A surface that mixes charge with exposed hydrocarbon poses an awkward problem for a binder. Covering the nonpolar parts releases water, but any polar group covered along with them needs a new partner. The site here was such a surface, formed by helices and neighbouring loops of a globin domain-containing protein from Cognatishimia, and the binder was a nanobody of 115 residues. All structures and binding outcomes below were computed, and none was measured.

The target, possibly a single domain of the full protein: MADLTKDEVKLIQDSYRGIKLQQGYLAEAFYRILFRNTPAARDLFPEEMSGQLEKFSDMLEFIVNNLSTPWLFTGKIKRLGRRHVNYNAEAEHYDLVGEALIQAVEDMAPRTLTDAEIAAWEKAYRGIASMMKDAAYTDAA

The starting nanobody: EVQLVESGGGLVQAGESLRLSCAASGSTFDIIFMGWYRQPPGKQREGVAAINGDGIATYAESVKGRFAISKANAKNTVYLQMNSLRPEDTAVYYCKVVNSDGAYWGQGTQVTVSS

Predicted starting complex, target first:
Amino acid sequence: MADLTKDEVKLIQDSYRGIKLQQGYLAEAFYRILFRNTPAARDLFPEEMSGQLEKFSDMLEFIVNNLSTPWLFTGKIKRLGRRHVNYNAEAEHYDLVGEALIQAVEDMAPRTLTDAEIAAWEKAYRGIASMMKDAAYTDAA
Amino acid sequence: EVQLVESGGGLVQAGESLRLSCAASGSTFDIIFMGWYRQPPGKQREGVAAINGDGIATYAESVKGRFAISKANAKNTVYLQMNSLRPEDTAVYYCKVVNSDGAYWGQGTQVTVSS
């Protein structure tokens, strides 16, 4: 996991708490942004999205609540990375997912997030994405 | 582009009620949700209530049971009925709409609850 400081964890968890009122809408915003920005990604997901929205929401909440104890989700994240190795889940897709996630977080926040809050979210995502990519493509640590 | 017009704020006594309204116009196709937020004096803006296209409402714990959000689907208008108002409900109340292009905010309307 990225080496998040206690302050960075608090920034993420506090801003997420402000979003949590609309948690189901965060998942919907994320996928709408992702598919708008990357139409080819739509083919990787089922026509009916309700199950996918629920899985996204559950995983995000689990990760955010456990940022101080990353060993609780590390195994899940590495298995997720290994399962997403295919022709359409290339390493470059993680950047596009990250951009969509950060934009959705900003759109759903109850106020303008500070630069520090945005940087904390980006740092957390990069750590998770690196973990997934390492499990999927090269596991040489 | 979404334009938001808010109304209904004012000064009231504790225990009284107010009803806020927010009408959305412009590119109102593809609205994900509409909601109300507030910024108490000297504090950060916080969520109060939201409603999605299916009419499903969510509330902050501090207002549950006292406030009710509703919408008029044909008018893209959301209402916030605020009952049993308390001095701590004093804030600027903002309407928000989110669609696939981004988040849009109203200008805010002042609600002041005196004891």

Residues are numbered sequentially along each chain, without an antibody numbering scheme. Each design was made from the best one so far, called the reference, and compared with it. The starting nanobody was the first reference, and it could not be placed on the target with confidence.

The first design carried Asn52Met, which exchanged a small amide in the binder's CDR2 for a flexible, nonpolar side chain. With no dependable pose, the asparagine had no known contacts. The edit was predicted to impair binding. The methionine variant could not be placed reliably either, so the structures offered no explanation, and the asparagine stayed.

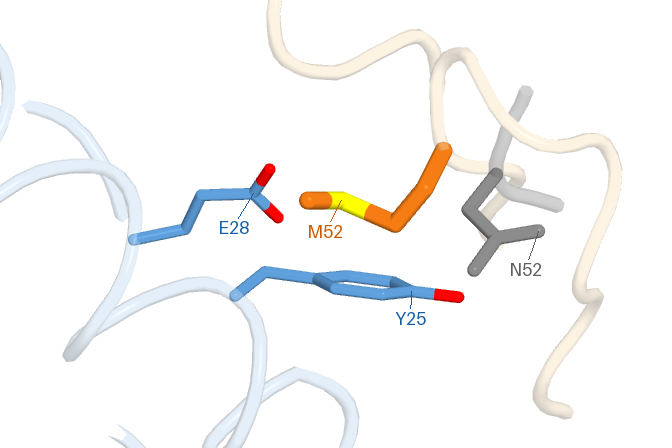
Asn52Met near the target's Tyr25 and Glu28, with the old side chain in gray, the new one in orange and target residues in blue. Dashes in these pictures mark polar contacts in a single prediction; the text goes by what most predictions agree on, which may be fewer bonds.

Phe33Tyr + Lys96Val + Gly102Asn added a hydroxyl in CDR1, removed a positive charge from CDR3 and put an amide on a glycine in that same loop. None of the original residues had an established partner. Together the edits were expected to reduce affinity. The pose remained uncertain and no single edit could be blamed, so the starting nanobody remained the reference.

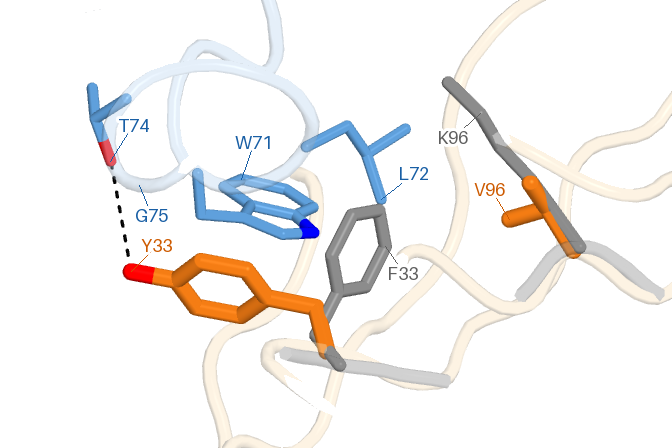
Phe33Tyr and Lys96Val with the target's Trp71, Leu72, Thr74 and Gly75, the old binder laid onto the new pose.

Ser100Pro replaced a small polar residue in CDR3, likewise without assignable contacts, with a nonpolar ring. Binding was predicted to improve greatly, and this design became the reference. A defined pose emerged in which the binder's Pro100 lay against the target's Arg32 and Arg36, with a hydrogen bond from its backbone to Arg36. Arginine carries its charge at the end of a hydrocarbon stem, and a nonpolar neighbour probably suited those stems better than serine did.

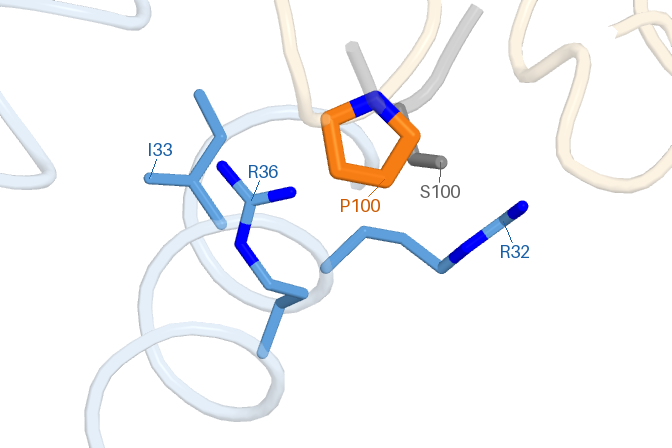
Ser100Pro beside the target's Arg32, Ile33 and Arg36.

Phe33Trp + Ala50Leu + Tyr59Trp enlarged a residue in CDR1 and two in CDR2. In the new reference, the binder's Phe33 rested on the target's Gln22, Tyr25 and Met108, Ala50 touched Tyr25 and hydrogen-bonded to it through the backbone, and Tyr59 only grazed Leu21. The combination was expected to reduce affinity sharply. The defined pose was lost and the edits were dropped. Crowding around the target's Tyr25 was a possible cause, though the three changes could not be separated.

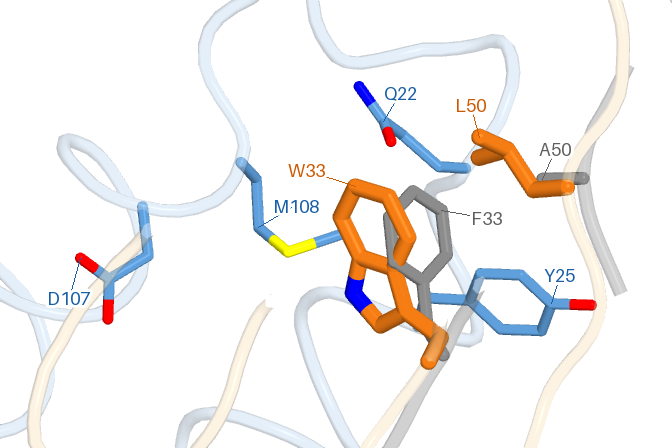
Phe33Trp and Ala50Leu with the target's Gln22, Tyr25, Asp107 and Met108.

Ile32Arg put a long, charged side chain in the binder's CDR1, where isoleucine had covered the target's Glu28, Ala29 and Arg32. A large impairment of binding was predicted, and the reference stood. No reliable pose survived. Although the nearby Glu28 might have seemed a natural partner, the new arginine would also have faced the target's own Arg32, and it probably gave up a compact nonpolar fit over Ala29.

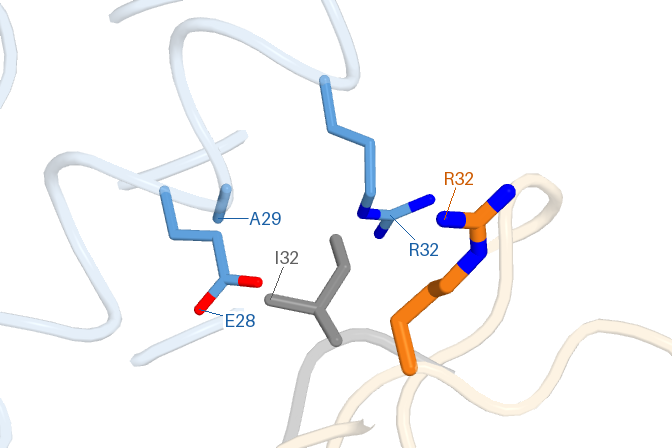
Ile32Arg with the target's Glu28, Ala29 and Arg32.

Ile32His + Ala50Asn + Asn52Trp changed three binder residues that met the same target helix. Ile32 spanned the target's Glu28, Ala29 and Arg32, Ala50 sat against Tyr25, and Asn52 touched Tyr25 while hydrogen-bonding to Glu28. Expected affinity fell steeply, so none of these edits was kept. Again the binder had no dependable placement. The set made two nonpolar contacts polar and replaced a small hydrogen-bonding residue with a bulky one, and any of these could have contributed.

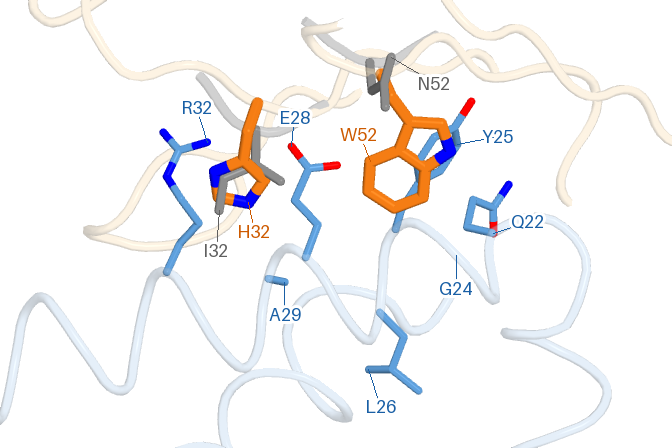
Asn52Trp and Ile32His near the target's Tyr25, Glu28, Ala29 and Arg32, the variant laid onto the earlier design's pose.

Ala50Phe + Ile51Met + Gly102Arg altered CDR2 and CDR3 together. The binder's Ala50 had contacted only the target's Tyr25, while Ile51 brushed Tyr25 and Gly102 brushed Asp107. This set was predicted to improve binding, and all three edits were carried forward in a new reference.

The binder's Phe50 now reached the target's Leu21 and Gln22 as well as Tyr25, keeping its backbone hydrogen bond. Met51 remained marginal, and Arg102 only skimmed the target's Gln103 and Asp107. Elsewhere in CDR2, Thr58 gained a backbone hydrogen bond to Tyr25 and Asn52 settled against Glu28, although Asp54 also came close to that like-charged glutamate. The wider coverage by phenylalanine was a plausible source of the gain, but no design tested that edit alone.

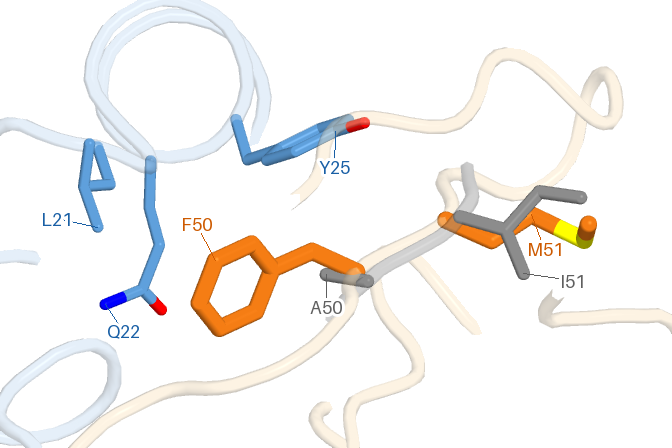
Ala50Phe and Ile51Met with the target's Leu21, Gln22 and Tyr25.

Phe33Tyr, now made by itself, added a hydroxyl to the binder ring that lay on the target's Gln22, Tyr25 and Met108. It was expected to reduce affinity substantially and was not adopted. The tyrosine kept those contacts and even formed a hydrogen bond to Gln22. However, the binder's Asn52 no longer packed against Glu28, and Thr58 lost its backbone bond to Tyr25. The hydroxyl may have been costly to bury or may have nudged CDR2 out of place; either way, a new hydrogen bond did not guarantee a gain.

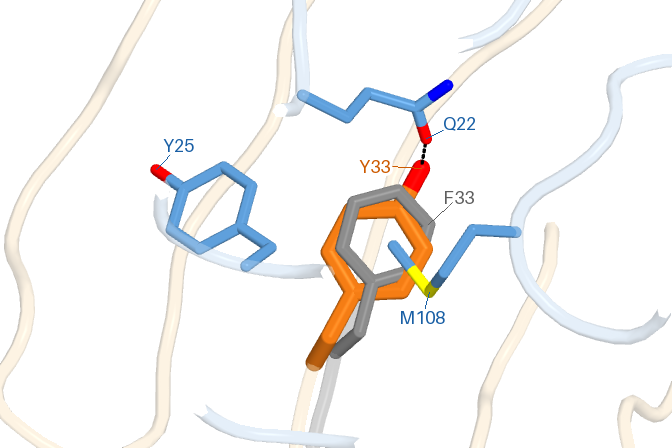
Phe33Tyr among the target's Gln22, Tyr25 and Met108.

Phe33Leu put a smaller, aliphatic side chain in place of the same ring, with its contacts to the target's Gln22, Tyr25 and Met108. The change was predicted to impair binding, and phenylalanine was retained. Leucine still touched Gln22 and Tyr25 but fell short of Met108, and the binder's Asn52 lost its hold on Glu28. New contacts from the binder's Tyr37 to the Met108 backbone and from Pro100 to the target's Arg32 did not compensate. The position seemed to need both the reach of phenylalanine and its lack of a polar tip.

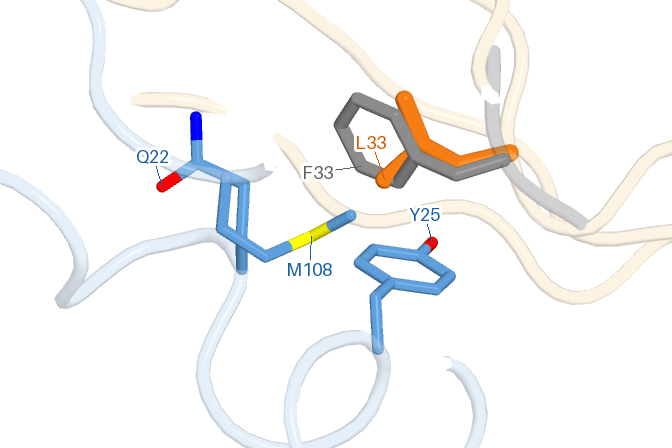
Phe33Leu among the target's Gln22, Tyr25 and Met108.

Asn52Tyr placed an aromatic ring where the binder's asparagine had touched the target's Tyr25 and Glu28 and hydrogen-bonded to the latter. Predicted binding was severely impaired, leaving the reference unchanged. The pose shifted, with Tyr52 lying on the target's Ala29 and Arg32 and bonding to Asp107. Other contacts formed, but the binder's Ile32 lost its entire patch on Glu28, Ala29 and Arg32. The ring was probably too large for the original space, consistent with every tested replacement of this asparagine being bulkier and appearing in a poorer design.

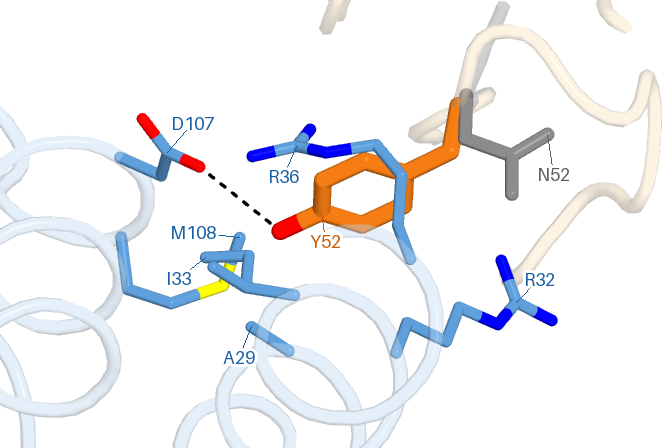
Asn52Tyr with the target's Ala29, Arg32, Arg36 and Asp107, the old binder laid onto the new pose.

Ala57Gly removed a methyl group from a CDR2 residue that had only faint contact with the target's Tyr25. Affinity was expected to stay about the same, and the reference kept its alanine. Glycine was just as peripheral. The binder's Ala103 gained a backbone hydrogen bond to the target's Asp107, while Thr58 loosened from Tyr25 and Asn52 from Glu28, changes that may have offset one another.

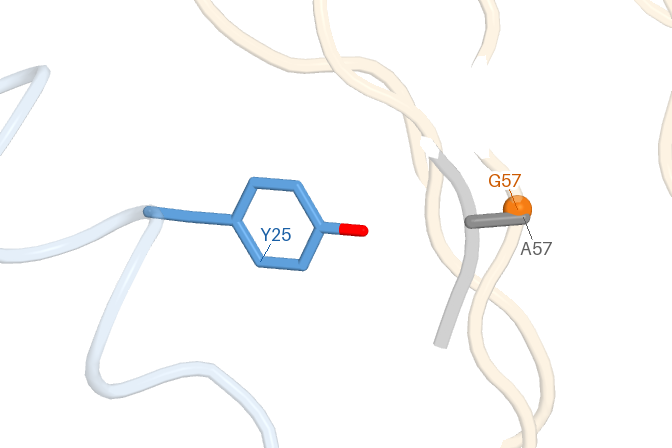
Ala57Gly beside the target's Tyr25.

Phe50Tyr added a hydroxyl to the CDR2 ring that covered the target's Leu21, Gln22 and Tyr25, at a position whose backbone also bonded to Tyr25. A large drop in affinity was expected, and the edit was discarded. Tyrosine retained contact with Gln22 and Tyr25 but lost Leu21 and the backbone bond. Farther away, the binder's Pro100 lost its hydrogen bond to the target's Arg36. A polar tip probably fitted badly next to leucine and disturbed how the whole nanobody sat.

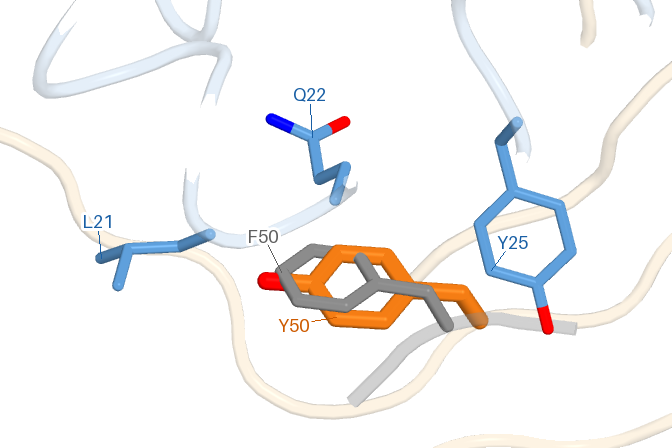
Phe50Tyr with the target's Leu21, Gln22 and Tyr25.

Pro100Glu introduced a negative charge in CDR3, where proline leaned on the target's Arg36 and made backbone hydrogen bonds to Arg36 and Gln103. The edit was predicted to impair binding heavily, so proline stayed. The complex no longer had a trustworthy pose, despite the arginines available for charge pairing. Taken with the original serine, this suggested that the spot called for nonpolar contact more than for a complementary charge.

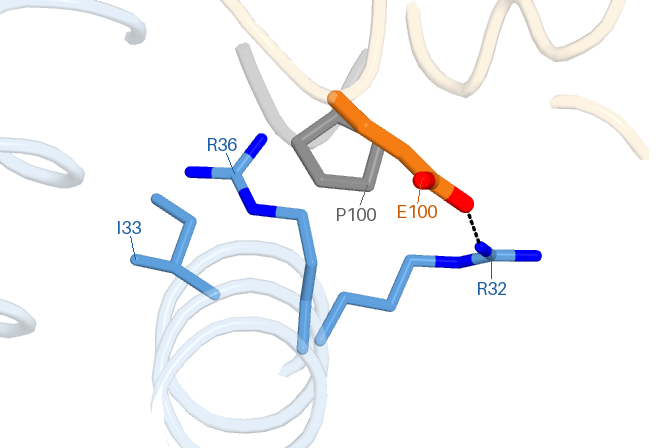
Pro100Glu near the target's Arg32, Ile33 and Arg36.

Tyr59Val shrank a CDR2 residue that had no persistent contact with the target in the reference. It was expected to enhance affinity, and this design became the reference. Valine had no persistent contact either. The binder's Ala103 gained a backbone hydrogen bond to the target's Asp107, while Phe33 lost contact with Gln22, Phe50 lost its backbone bond to Tyr25, and Thr58 no longer packed on Tyr25. These contacts did not explain the gain, which was presumably indirect.

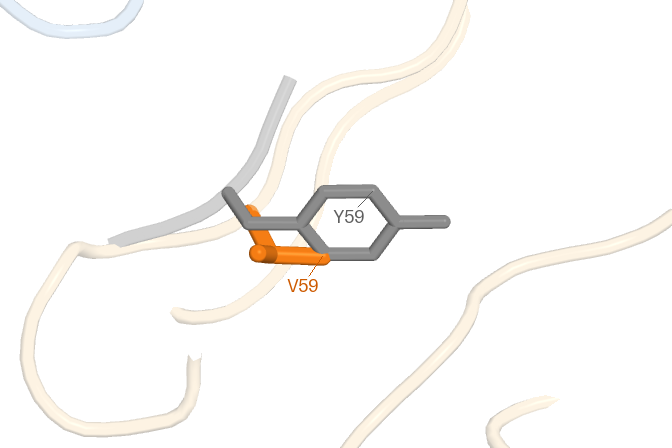
Tyr59Val, with no target residue close enough to be drawn.

Pro100Leu exchanged the ring that rested on the target's Arg36, and whose backbone bonded to Arg36 and Gln103, for a branched hydrocarbon. Predicted binding was essentially unchanged, and the reference kept proline. Leucine preserved both bonds and extended the packing to the target's Arg32 and Ile33, while the binder's Ile32 lost touch with Glu28. Proline's rigidity therefore seemed dispensable, and nonpolar character was the likelier requirement.

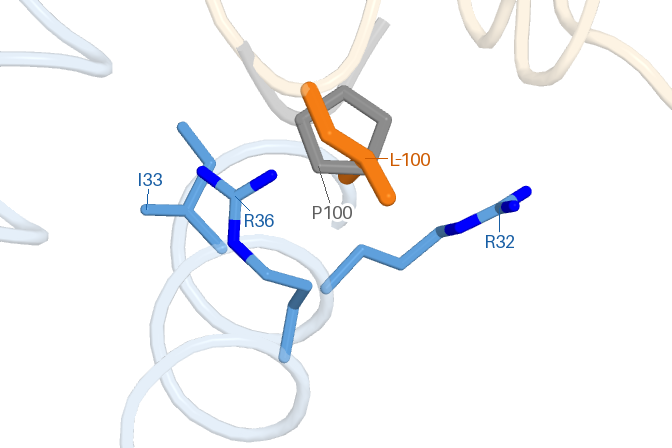
Pro100Leu against the target's Arg32, Ile33 and Arg36.

Thr58Val swapped a hydroxyl for a methyl group with little change of shape. This CDR2 threonine had hydrogen-bonded to the target's Tyr25 through both its side chain and its backbone. The edit was expected to reduce affinity considerably and was set aside. Valine kept the backbone bond and packed on Leu21 and Tyr25, but the side-chain bond was gone, as was the bond from the binder's Ala103 to Asp107. The hydroxyl was probably worth more here than the added nonpolar contact.

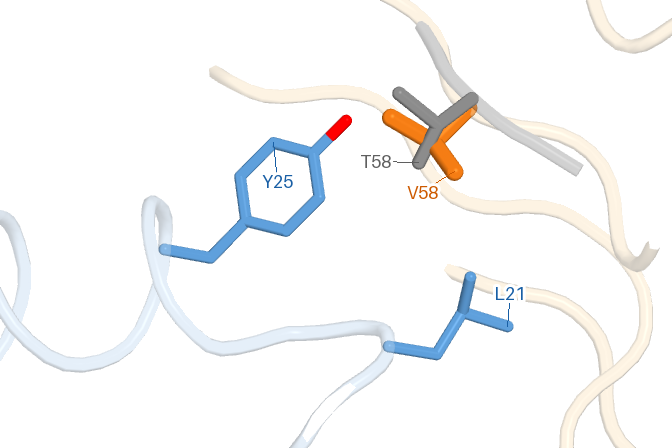
Thr58Val with the target's Leu21 and Tyr25.

The best design overall was the reference carrying Ser100Pro + Ala50Phe + Ile51Met + Gly102Arg + Tyr59Val. Its interface was modelled with confidence, and it was predicted to bind far better than the starting nanobody.

Its sequence: EVQLVESGGGLVQAGESLRLSCAASGSTFDIIFMGWYRQPPGKQREGVAFMNGDGIATVAESVKGRFAISKANAKNTVYLQMNSLRPEDTAVYYCKVVNPDRAYWGQGTQVTVSS

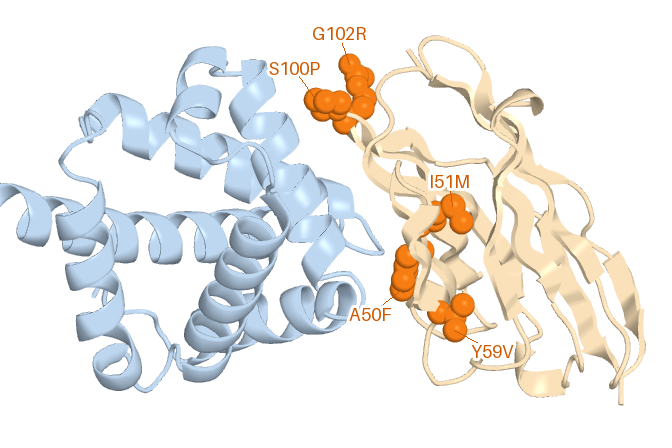
The whole final complex, with the target in pale blue, the binder in pale orange and the side chains that differ from the start as orange spheres.

The predictions favored a binder that surrounded the target's Tyr25 with a particular mix of side chains. Phenylalanines at binder positions 33 and 50 covered it and reached Met108 and Leu21 respectively, while Thr58 supplied a hydroxyl and the compact Asn52 bonded to the target's Glu28. Along the same helix, they favored isoleucine at binder position 32 over the target's Ala29, and a nonpolar residue, proline or leucine, at position 100 against Arg36. Valine was preferred to tyrosine at position 59, for unclear reasons.

The modelled complex also held salt bridges from the binder's Asp30 and Asp101 to the target's Arg32 and Arg36, hydrogen bonds from Lys96 to the target backbone at Asp107, Met108 and Ala109, and framework contacts from Tyr37 and Trp105 to Pro110. None of these binder residues was tested individually, nor was Asp54, which remained near the like-charged Glu28. The predictions argued against adding a hydroxyl to either phenylalanine, shortening Phe33, enlarging Asn52, removing the Thr58 hydroxyl, or placing arginine at binder position 32 or glutamate at 100, even with an opposite charge nearby.